The starting design was a 67-residue helical minibinder directed at a tetratricopeptide repeat protein from Gilvimarinus. It lay with its first two helices against the target, the second supplying most of the interface. All structures and effects on binding described here were computed, and none was measured.

Target sequence (possibly one domain of the protein): MNRTLLFLIFFTLVSCSQDSDHERASKLLFGSSNPDDHSEGFSVLYKEYENGSAYSAGKIGWAYQKGLSVEANLSKALELYHFAARKGMTYWQYMLAHAYEMGYLGLEKSSEQRDYWLNYKSKVHIDIYECWVEYYYSKGFYPENPEMEKLYREKCKNS

Starting binder sequence: MSEKEKKARKRIIKLLKRLFKSGDFGPEGFDIFDKLDDAADILEDDPEAAEEALEEIEEELEKLEKK

Computed backbone of the complex, before any changes:
């Protein structure tokens, strides 16, 4: 990929993630204790997802996983995470890669799916992936696994 | 790898660790994470552009940390 195309992709992603309507909606859904704010934030992000936003898809997926503004639904969350990953979000590609490796989140364990998502984009930064996996364990976002958390802490420390 | 590349790579990891401390829910940091990964993509081809991106990313991270 040439530098001009890389810059266009970078600027597009930055511009989408900094939309003031998106940022406000995200704060309403995730940064408020008021259920009316949750509903308003969810509605705005869902509309953006319907219009093809990968960032909004990932956040709506998170809302479905946690039951924010909607009844918790892991199957729907995973559908949205796959959508976001297909649209190029590395965050969700890395999440799916390790989840498939371990069989987390109701996914059938698959080394083939792990490799697919880890290598989805042409430039893979394994040190960033390793630090990301350690982070996800440390926040309790994956099932508790002290051995894996310790392993990835060491991998991240040595990068 | 050049000394400049090594320094920038270490800064990316340092910023990632700061981001991970700030994001209790994850969602407010999703885009900042992707920007840091994109900066790592740029680093091999254009280290100066990567450094400029890291300055902007750090400003965004500082805003997130103030919450």
């Amino acid at each position: 990929m040439n530098r001009t195309l890389l810059f266009l992709i970078f600027f597009t992603l930055v511009s989408c993630s900094q939309d003031s309507d998106h940022e406000r909606a995200s704060k309403l859904l995730f940064g408020s204790s008021n259920p009316d704010d949750h509903s308003e934030g969810f509605s705005v992000l869902y509309k953006e997802y319907e219009n093809g936003s990968a960032y909004s898809a990932g956040k709506i997926g998170w809302a479905y996983q946690k039951g924010l503004s909607v009844e918790a639904n892991l199957s729907k969350a995973l559908e949205l995470y796959h959508f976001a990953a297909r649209k190029g979000m590395t965050y969700w590609q890395y999440m799916l890669a390790h989840a498939y490796e371990m069989g987390y989140l109701g996914l059938e364990k698959s080394s083939e799916q792990r490799d697919y998502w880890l290598n989805y984009k042409s430039k893979v930064h394994i040190d960033i992936y390793e630090c990301w996996v350690e982070y996800y364990y440390s926040k309790g976002f994956y099932p508790e696994n002290p051995e894996m958390e310790k392993l990835y802490r060491e991998k991240c420390k040595n990068s | 790898m050049s000394e400049k590349e090594k320094k920038a790579r270490k800064r990316i990891i340092k910023l990632l660790k700061r981001l991970f401390k700030s994001g209790d829910f994850g969602p407010e940091g999703f885009d900042i994470f992707d920007k840091l990964d994109d900066a790592a993509d740029i680093l091999e081809d254009d280290p100066e552009a990567a450094e400029e991106a890291l300055e902007e990313i750090e400003e965004e991270l500082e805003k997130l940390e103030k919450k």

On helix 1, binder I13, L16 and F20 covered a largely hydrophobic patch that included target I128, C131, W132 and Y135, while binder R9 paired with target D127. On helix 2, binder P27, F30 and F33 rested on a surface rich in aromatics, including target W62, Y91, W92 and Y94. Binder D34 hydrogen-bonded to the backbone of target T90 and Y91, and binder D37, D41 and D45 formed salt bridges with target K121 or K123. Each mutant was made from, and compared with, the best design up to that point, called the parent sequence. Edits always refer to the binder.

K35V, in helix 2, was predicted to be strongly deleterious. The lysine had only grazed target Q18, yet the mutant could not be placed on the target with confidence. The contacts did not explain this, although valine's low helix propensity may have contributed.

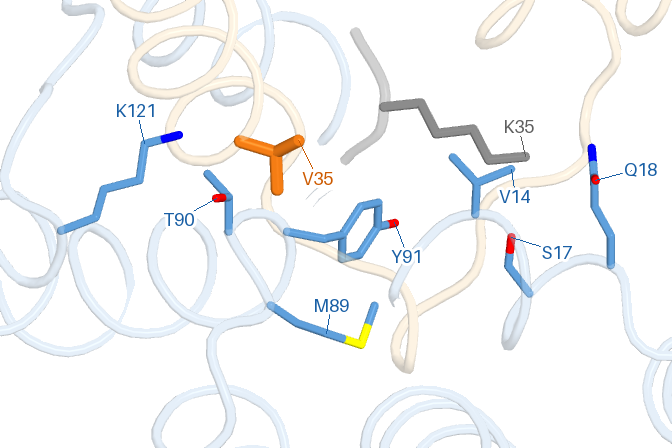
K35V, overlaid on the parent pose near target Q18, M89 and T90, with the old side chain gray, the new one orange and target residues blue. In every panel, a dashed line is a polar contact in that particular model; some don't hold up in repeat predictions, and the text doesn't count them.

The pair F20S and F33Y was also predicted to be strongly deleterious. In helix 1, F20 had covered target C131, W132 and Y135, of which the small serine reached only Y135. In helix 2, Y33 retained target T90, Y91 and W132 but lost Y94 and I128. The binder shifted, and its R9 parted from target D127. Reduced hydrophobic burial was a plausible cause, though this mutant could not apportion it between the edits.

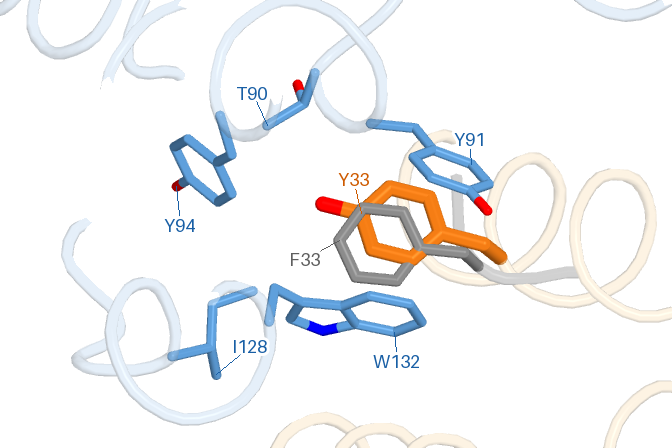
F33Y with target T90, Y91, Y94, I128 and W132.

Combining D34H in helix 2 with E60R in helix 3 was predicted to be highly deleterious, and no reliable pose emerged. D34 had accepted hydrogen bonds from the backbone of target T90 and Y91, where a bulkier histidine may have fitted poorly. E60 had scarcely reached target Q18, but its charge reversal could not be excluded as a cause.

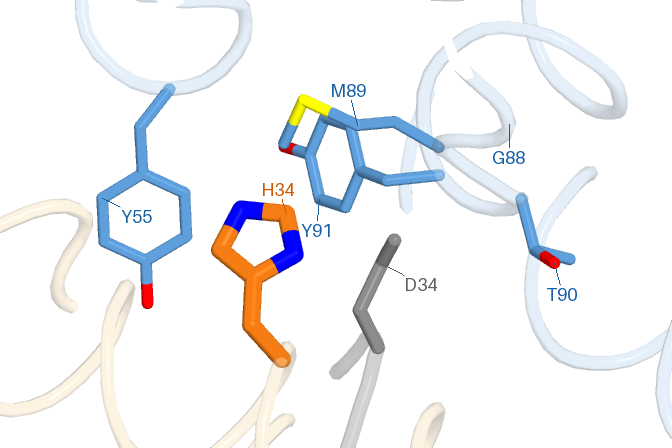
D34H with target Y55, G88, M89, T90 and Y91.

A deleterious effect was predicted for F30M with D41Q, both in helix 2. The methionine kept target Y91 and W92 but lost K59 and W62, which the phenyl ring had also spanned. The neutral glutamine gave up the salt bridge to target K121 and the hydrogen bonds to K123 and H125. Either loss could have accounted for the result.

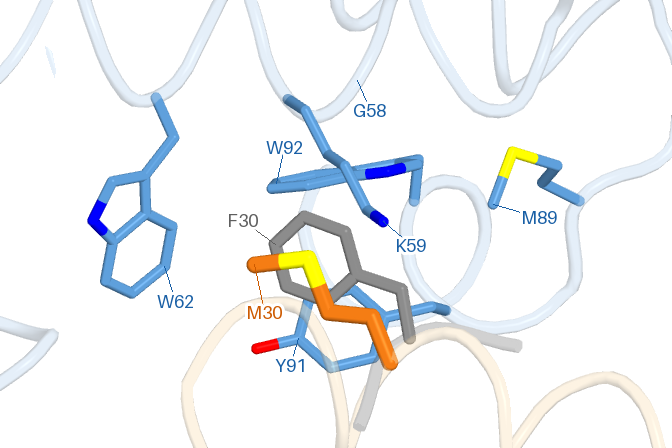
F30M with target K59, W62, Y91 and W92.

F33Y alone was predicted to be strongly deleterious. The phenylalanine had been enclosed by target T90, Y91, Y94, I128 and W132, whereas the tyrosine mutant had no dependable placement. The pocket probably lacked the room or the polar partner for an added hydroxyl, so this edit may have sufficed to impair the earlier F20S and F33Y mutant.

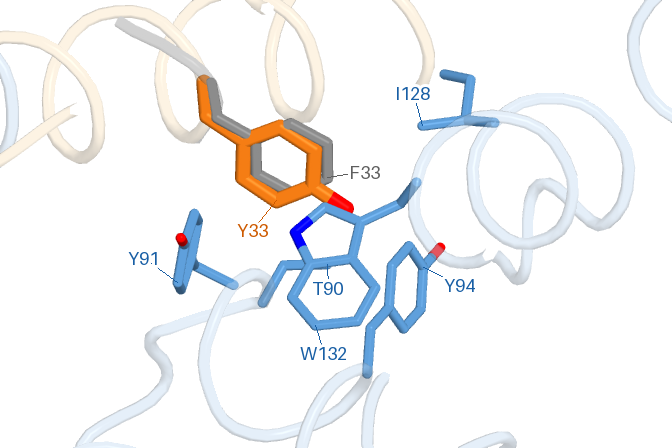
F33Y, overlaid on the parent pose, among target T90, Y91, Y94, I128 and W132.

A40L, in helix 2, was predicted to be beneficial. The alanine had touched only target H125, while the longer leucine also reached I128, presumably extending the hydrophobic interface at little cost to the helix. Elsewhere, binder D31 gained a hydrogen bond to target H22, and binder R9 lost one to target H125. This mutant became the parent sequence.

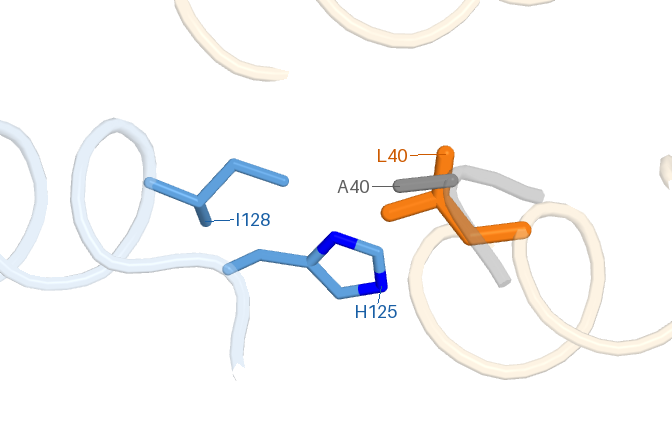
A40L with target H125 and I128.

Together, the helix 1 edits R9Q and F20Y were predicted to be markedly deleterious. The glutamine lost the salt bridge to target D127 and found no lasting partner. Y20 stayed against target C131, W132 and Y135 and added a hydrogen bond to E134, but binder P27 lost target W62 and binder D31 lost target H22. The new bond evidently did not make up for the other changes.

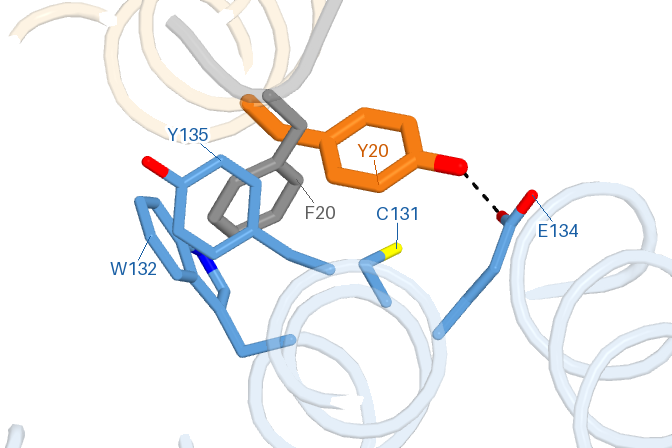
F20Y with target C131, W132, E134 and Y135.

On its own, F20Y was again predicted to be strongly deleterious. The tyrosine bonded to target E134 and remained beside Y135, but left C131 and W132. The binder moved, and its P27 and F30 both lost target W62. The hydroxyl may have drawn the ring out of its hydrophobic seat, and the loss of R9 was not needed for a large penalty.

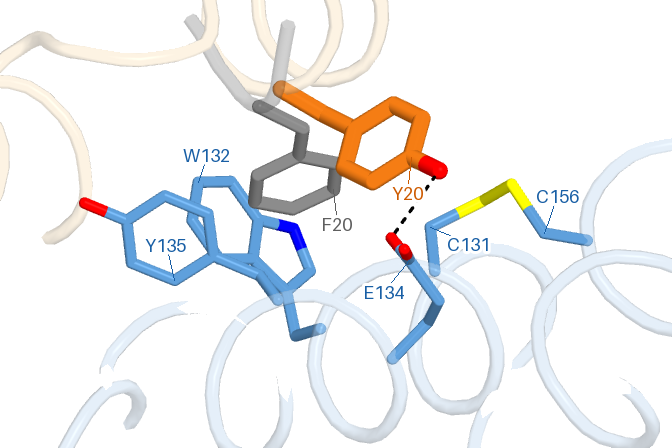
F20Y with target C131, W132, E134, Y135 and C156.

The helix 2 edit D31E was predicted to be neutral. Like the aspartate in the parent sequence, the glutamate hydrogen-bonded to target H22, lay against Y55 and formed a salt bridge with K59. Its extra methylene added some contact with K59, but the site appeared to accept an acid of either length. D31 was retained.

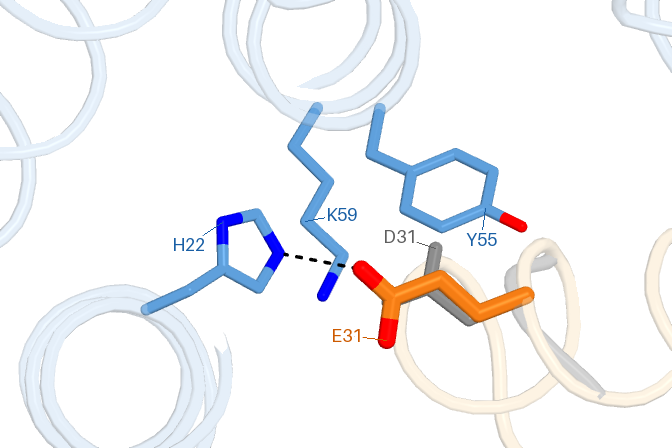
D31E with target H22, Y55 and K59.

For D24T with F30Q, the predicted effect was strongly deleterious. In the loop before helix 2, D24 had leaned on target F141, whereas the threonine merely brushed K139. Q30 kept target Y91 and W92, hydrogen-bonding to the latter, and reached M89, but lost K59 and W62. Neighbouring binder D31 also lost its polar links. The similar loss of contacts with F30M suggested that a ring spanned this site best, although neither edit at position 30 was tested alone.

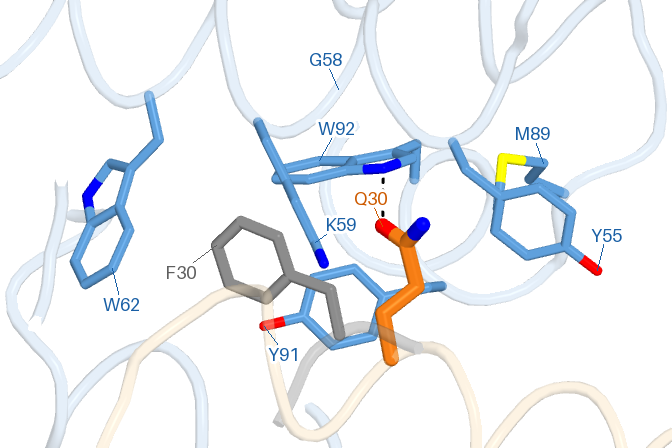
F30Q with target K59, W62, M89, Y91 and W92.

D34N was predicted to be neutral and was not carried forward. The asparagine abandoned target M89 and the backbone of T90 and Y91 to lie against Y55. The binder shifted, bringing its K17 and F20 onto target I128 while its P27 left target K59 and W62. New contacts may have offset the old, and the aspartate's backbone hydrogen bonds were apparently not indispensable.

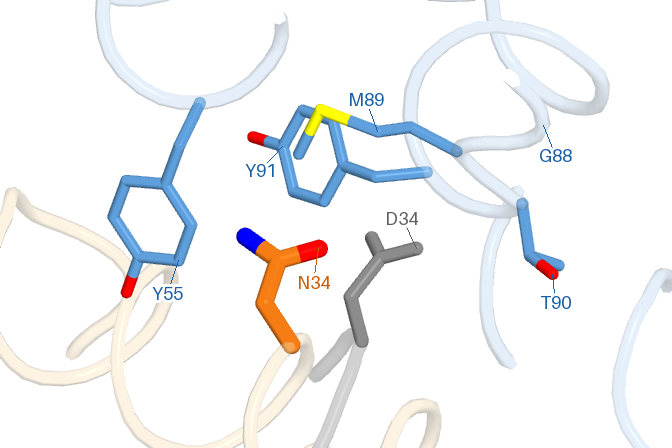
D34N with target Y55, G88, M89, T90 and Y91.

P27Y with K35L, both in helix 2, was predicted to be severely deleterious. The compact proline had nestled against target F30, K59 and W62, whereas the tyrosine lay on target S26 and K27 in a displaced pose. Binder F30 lost target W62, and binder D31 lost its bonds to target H22 and K59. L35 made no persistent contact, but the lysine had only skimmed target Y55.

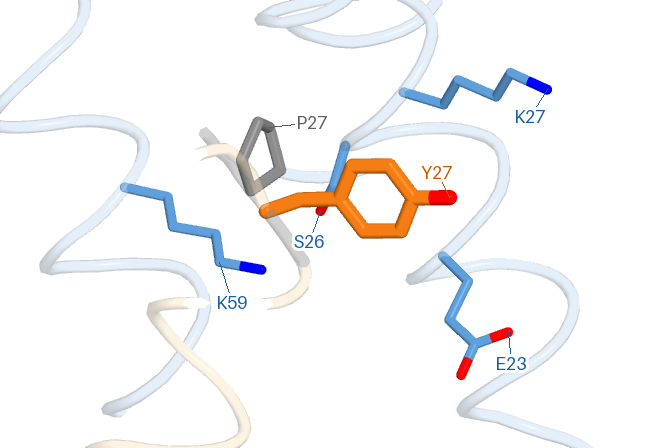
P27Y, with the parent binder overlaid on the new pose, beside target E23, S26, K27 and K59.

A strongly deleterious effect was likewise predicted for P27I with K35H. The isoleucine made only glancing contact with target H22 and K59, H35 had no consistent partner, and binder E28 came close to the like-charged target E23. Proline may have suited both the local surface and the start of helix 2. However, both P27 mutants also replaced K35, where an edit alone had carried a large penalty, so the proline's role remained unresolved.

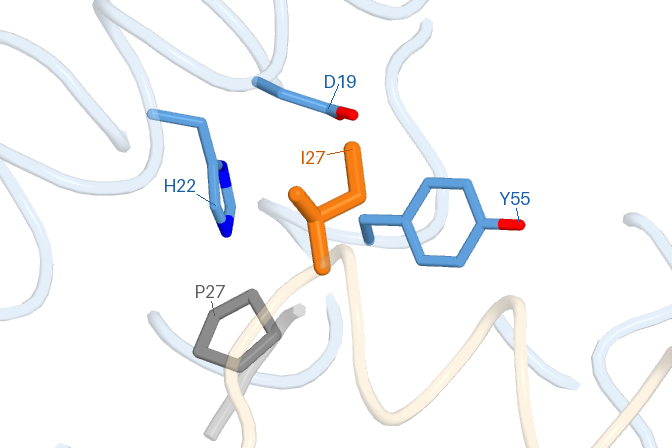
P27I, with the parent binder overlaid on the new pose, beside target D19, H22 and Y55.

L16F in helix 1 with D37V in helix 2 was predicted to be beneficial. F16 met target I128, as the leucine had. V37 stayed against target T90 but gave up the hydrogen bond to it and the salt bridge to K121. The salt bridges from binder R9 and D41 also disappeared. These losses did not explain the gain, which might have reflected better hydrophobic filling or the removal of a partly buried charge. Both edits entered the parent sequence, their separate contributions unknown.

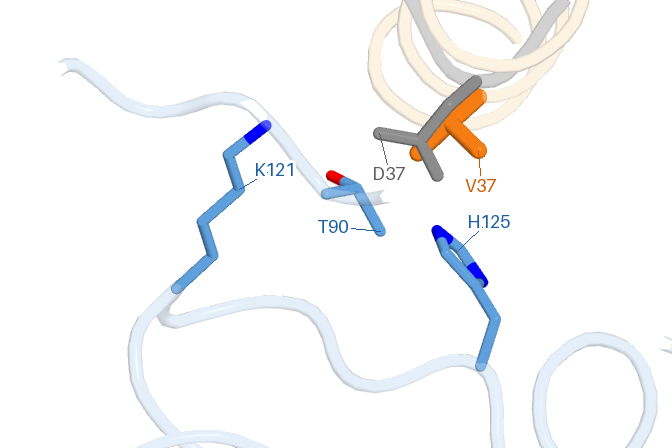
D37V with target T90, K121 and H125.

The prediction for I13K with E28F was also beneficial. Position 13, in helix 1, remained marginal, grazing target I128 before and D127 afterwards. Near the start of helix 2, the glutamate had hardly reached target S26 and K27, whereas the phenylalanine settled against both and against target F30. Binder S22 also gained a backbone hydrogen bond to target K139. The added aromatic contact was the likelier explanation, though it was not isolated, and both edits were kept.

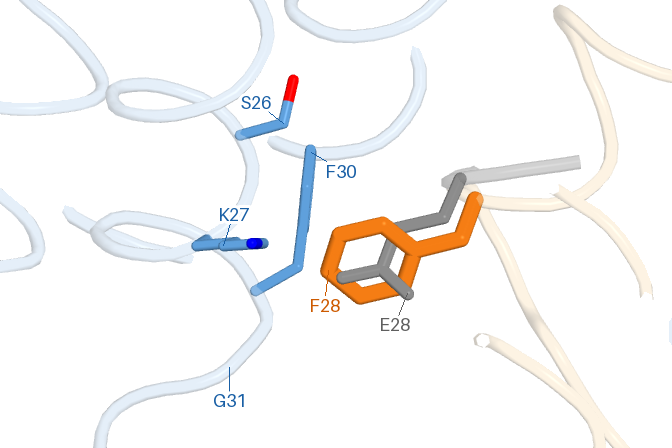
E28F with target S26, K27, F30 and G31.

F33I with E60Q was predicted to be strongly deleterious, and the mutant yielded no trustworthy pose. E60 had made no sustained contact, which pointed to position 33 without proving it responsible. A shorter, branched isoleucine probably could not fill the pocket between target Y91, Y94, I128 and W132 as the flat ring had.

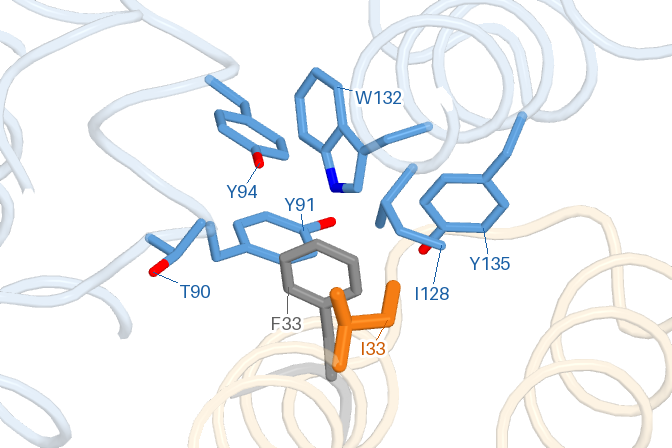
F33I, overlaid on the parent pose, among target T90, Y91, Y94, I128, W132 and Y135.

The best design carried I13K, L16F, E28F, D37V and A40L. It was predicted to be a large improvement over the starting design, and its interface was modelled with confidence.

Final binder sequence: MSEKEKKARKRIKKLFKRLFKSGDFGPFGFDIFDKLVDALDILEDDPEAAEEALEEIEEELEKLEKK

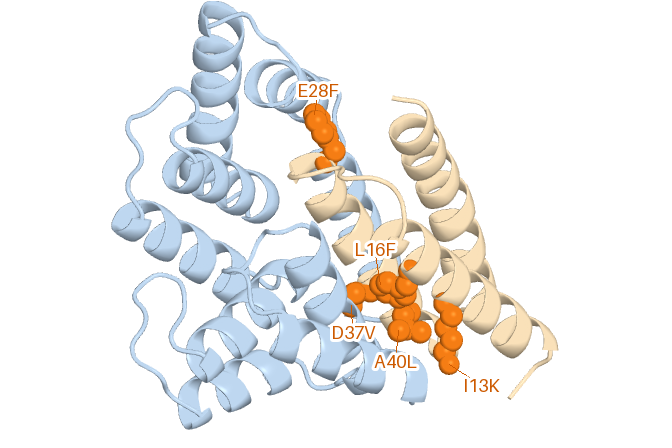
The final complex, with the target pale blue, the binder pale orange and side chains differing from the start as orange spheres.

Overall, the predictions favored a binder that presented phenylalanines to this target's aromatic and hydrophobic surface. The evidence was clearest for binder F33, in the pocket around target Y91, Y94 and W132, and binder F20, on target C131, W132 and Y135. At both positions, even an added hydroxyl was best avoided. With support only from paired edits, the predictions also favored keeping binder F30 and P27 against target W62.

Around this core, they favored leucine at binder position 40, beside target H125. Phenylalanines at binder 16 and 28 and valine at 37 were favored as members of pairs. Either acid served at binder 31, facing target H22 and K59, and aspartate or asparagine served at 34, while the salt bridges at the ends of the interface appeared expendable. Binder K35 was best left unchanged despite its minimal contact, since every mutant that replaced it was predicted to be strongly deleterious.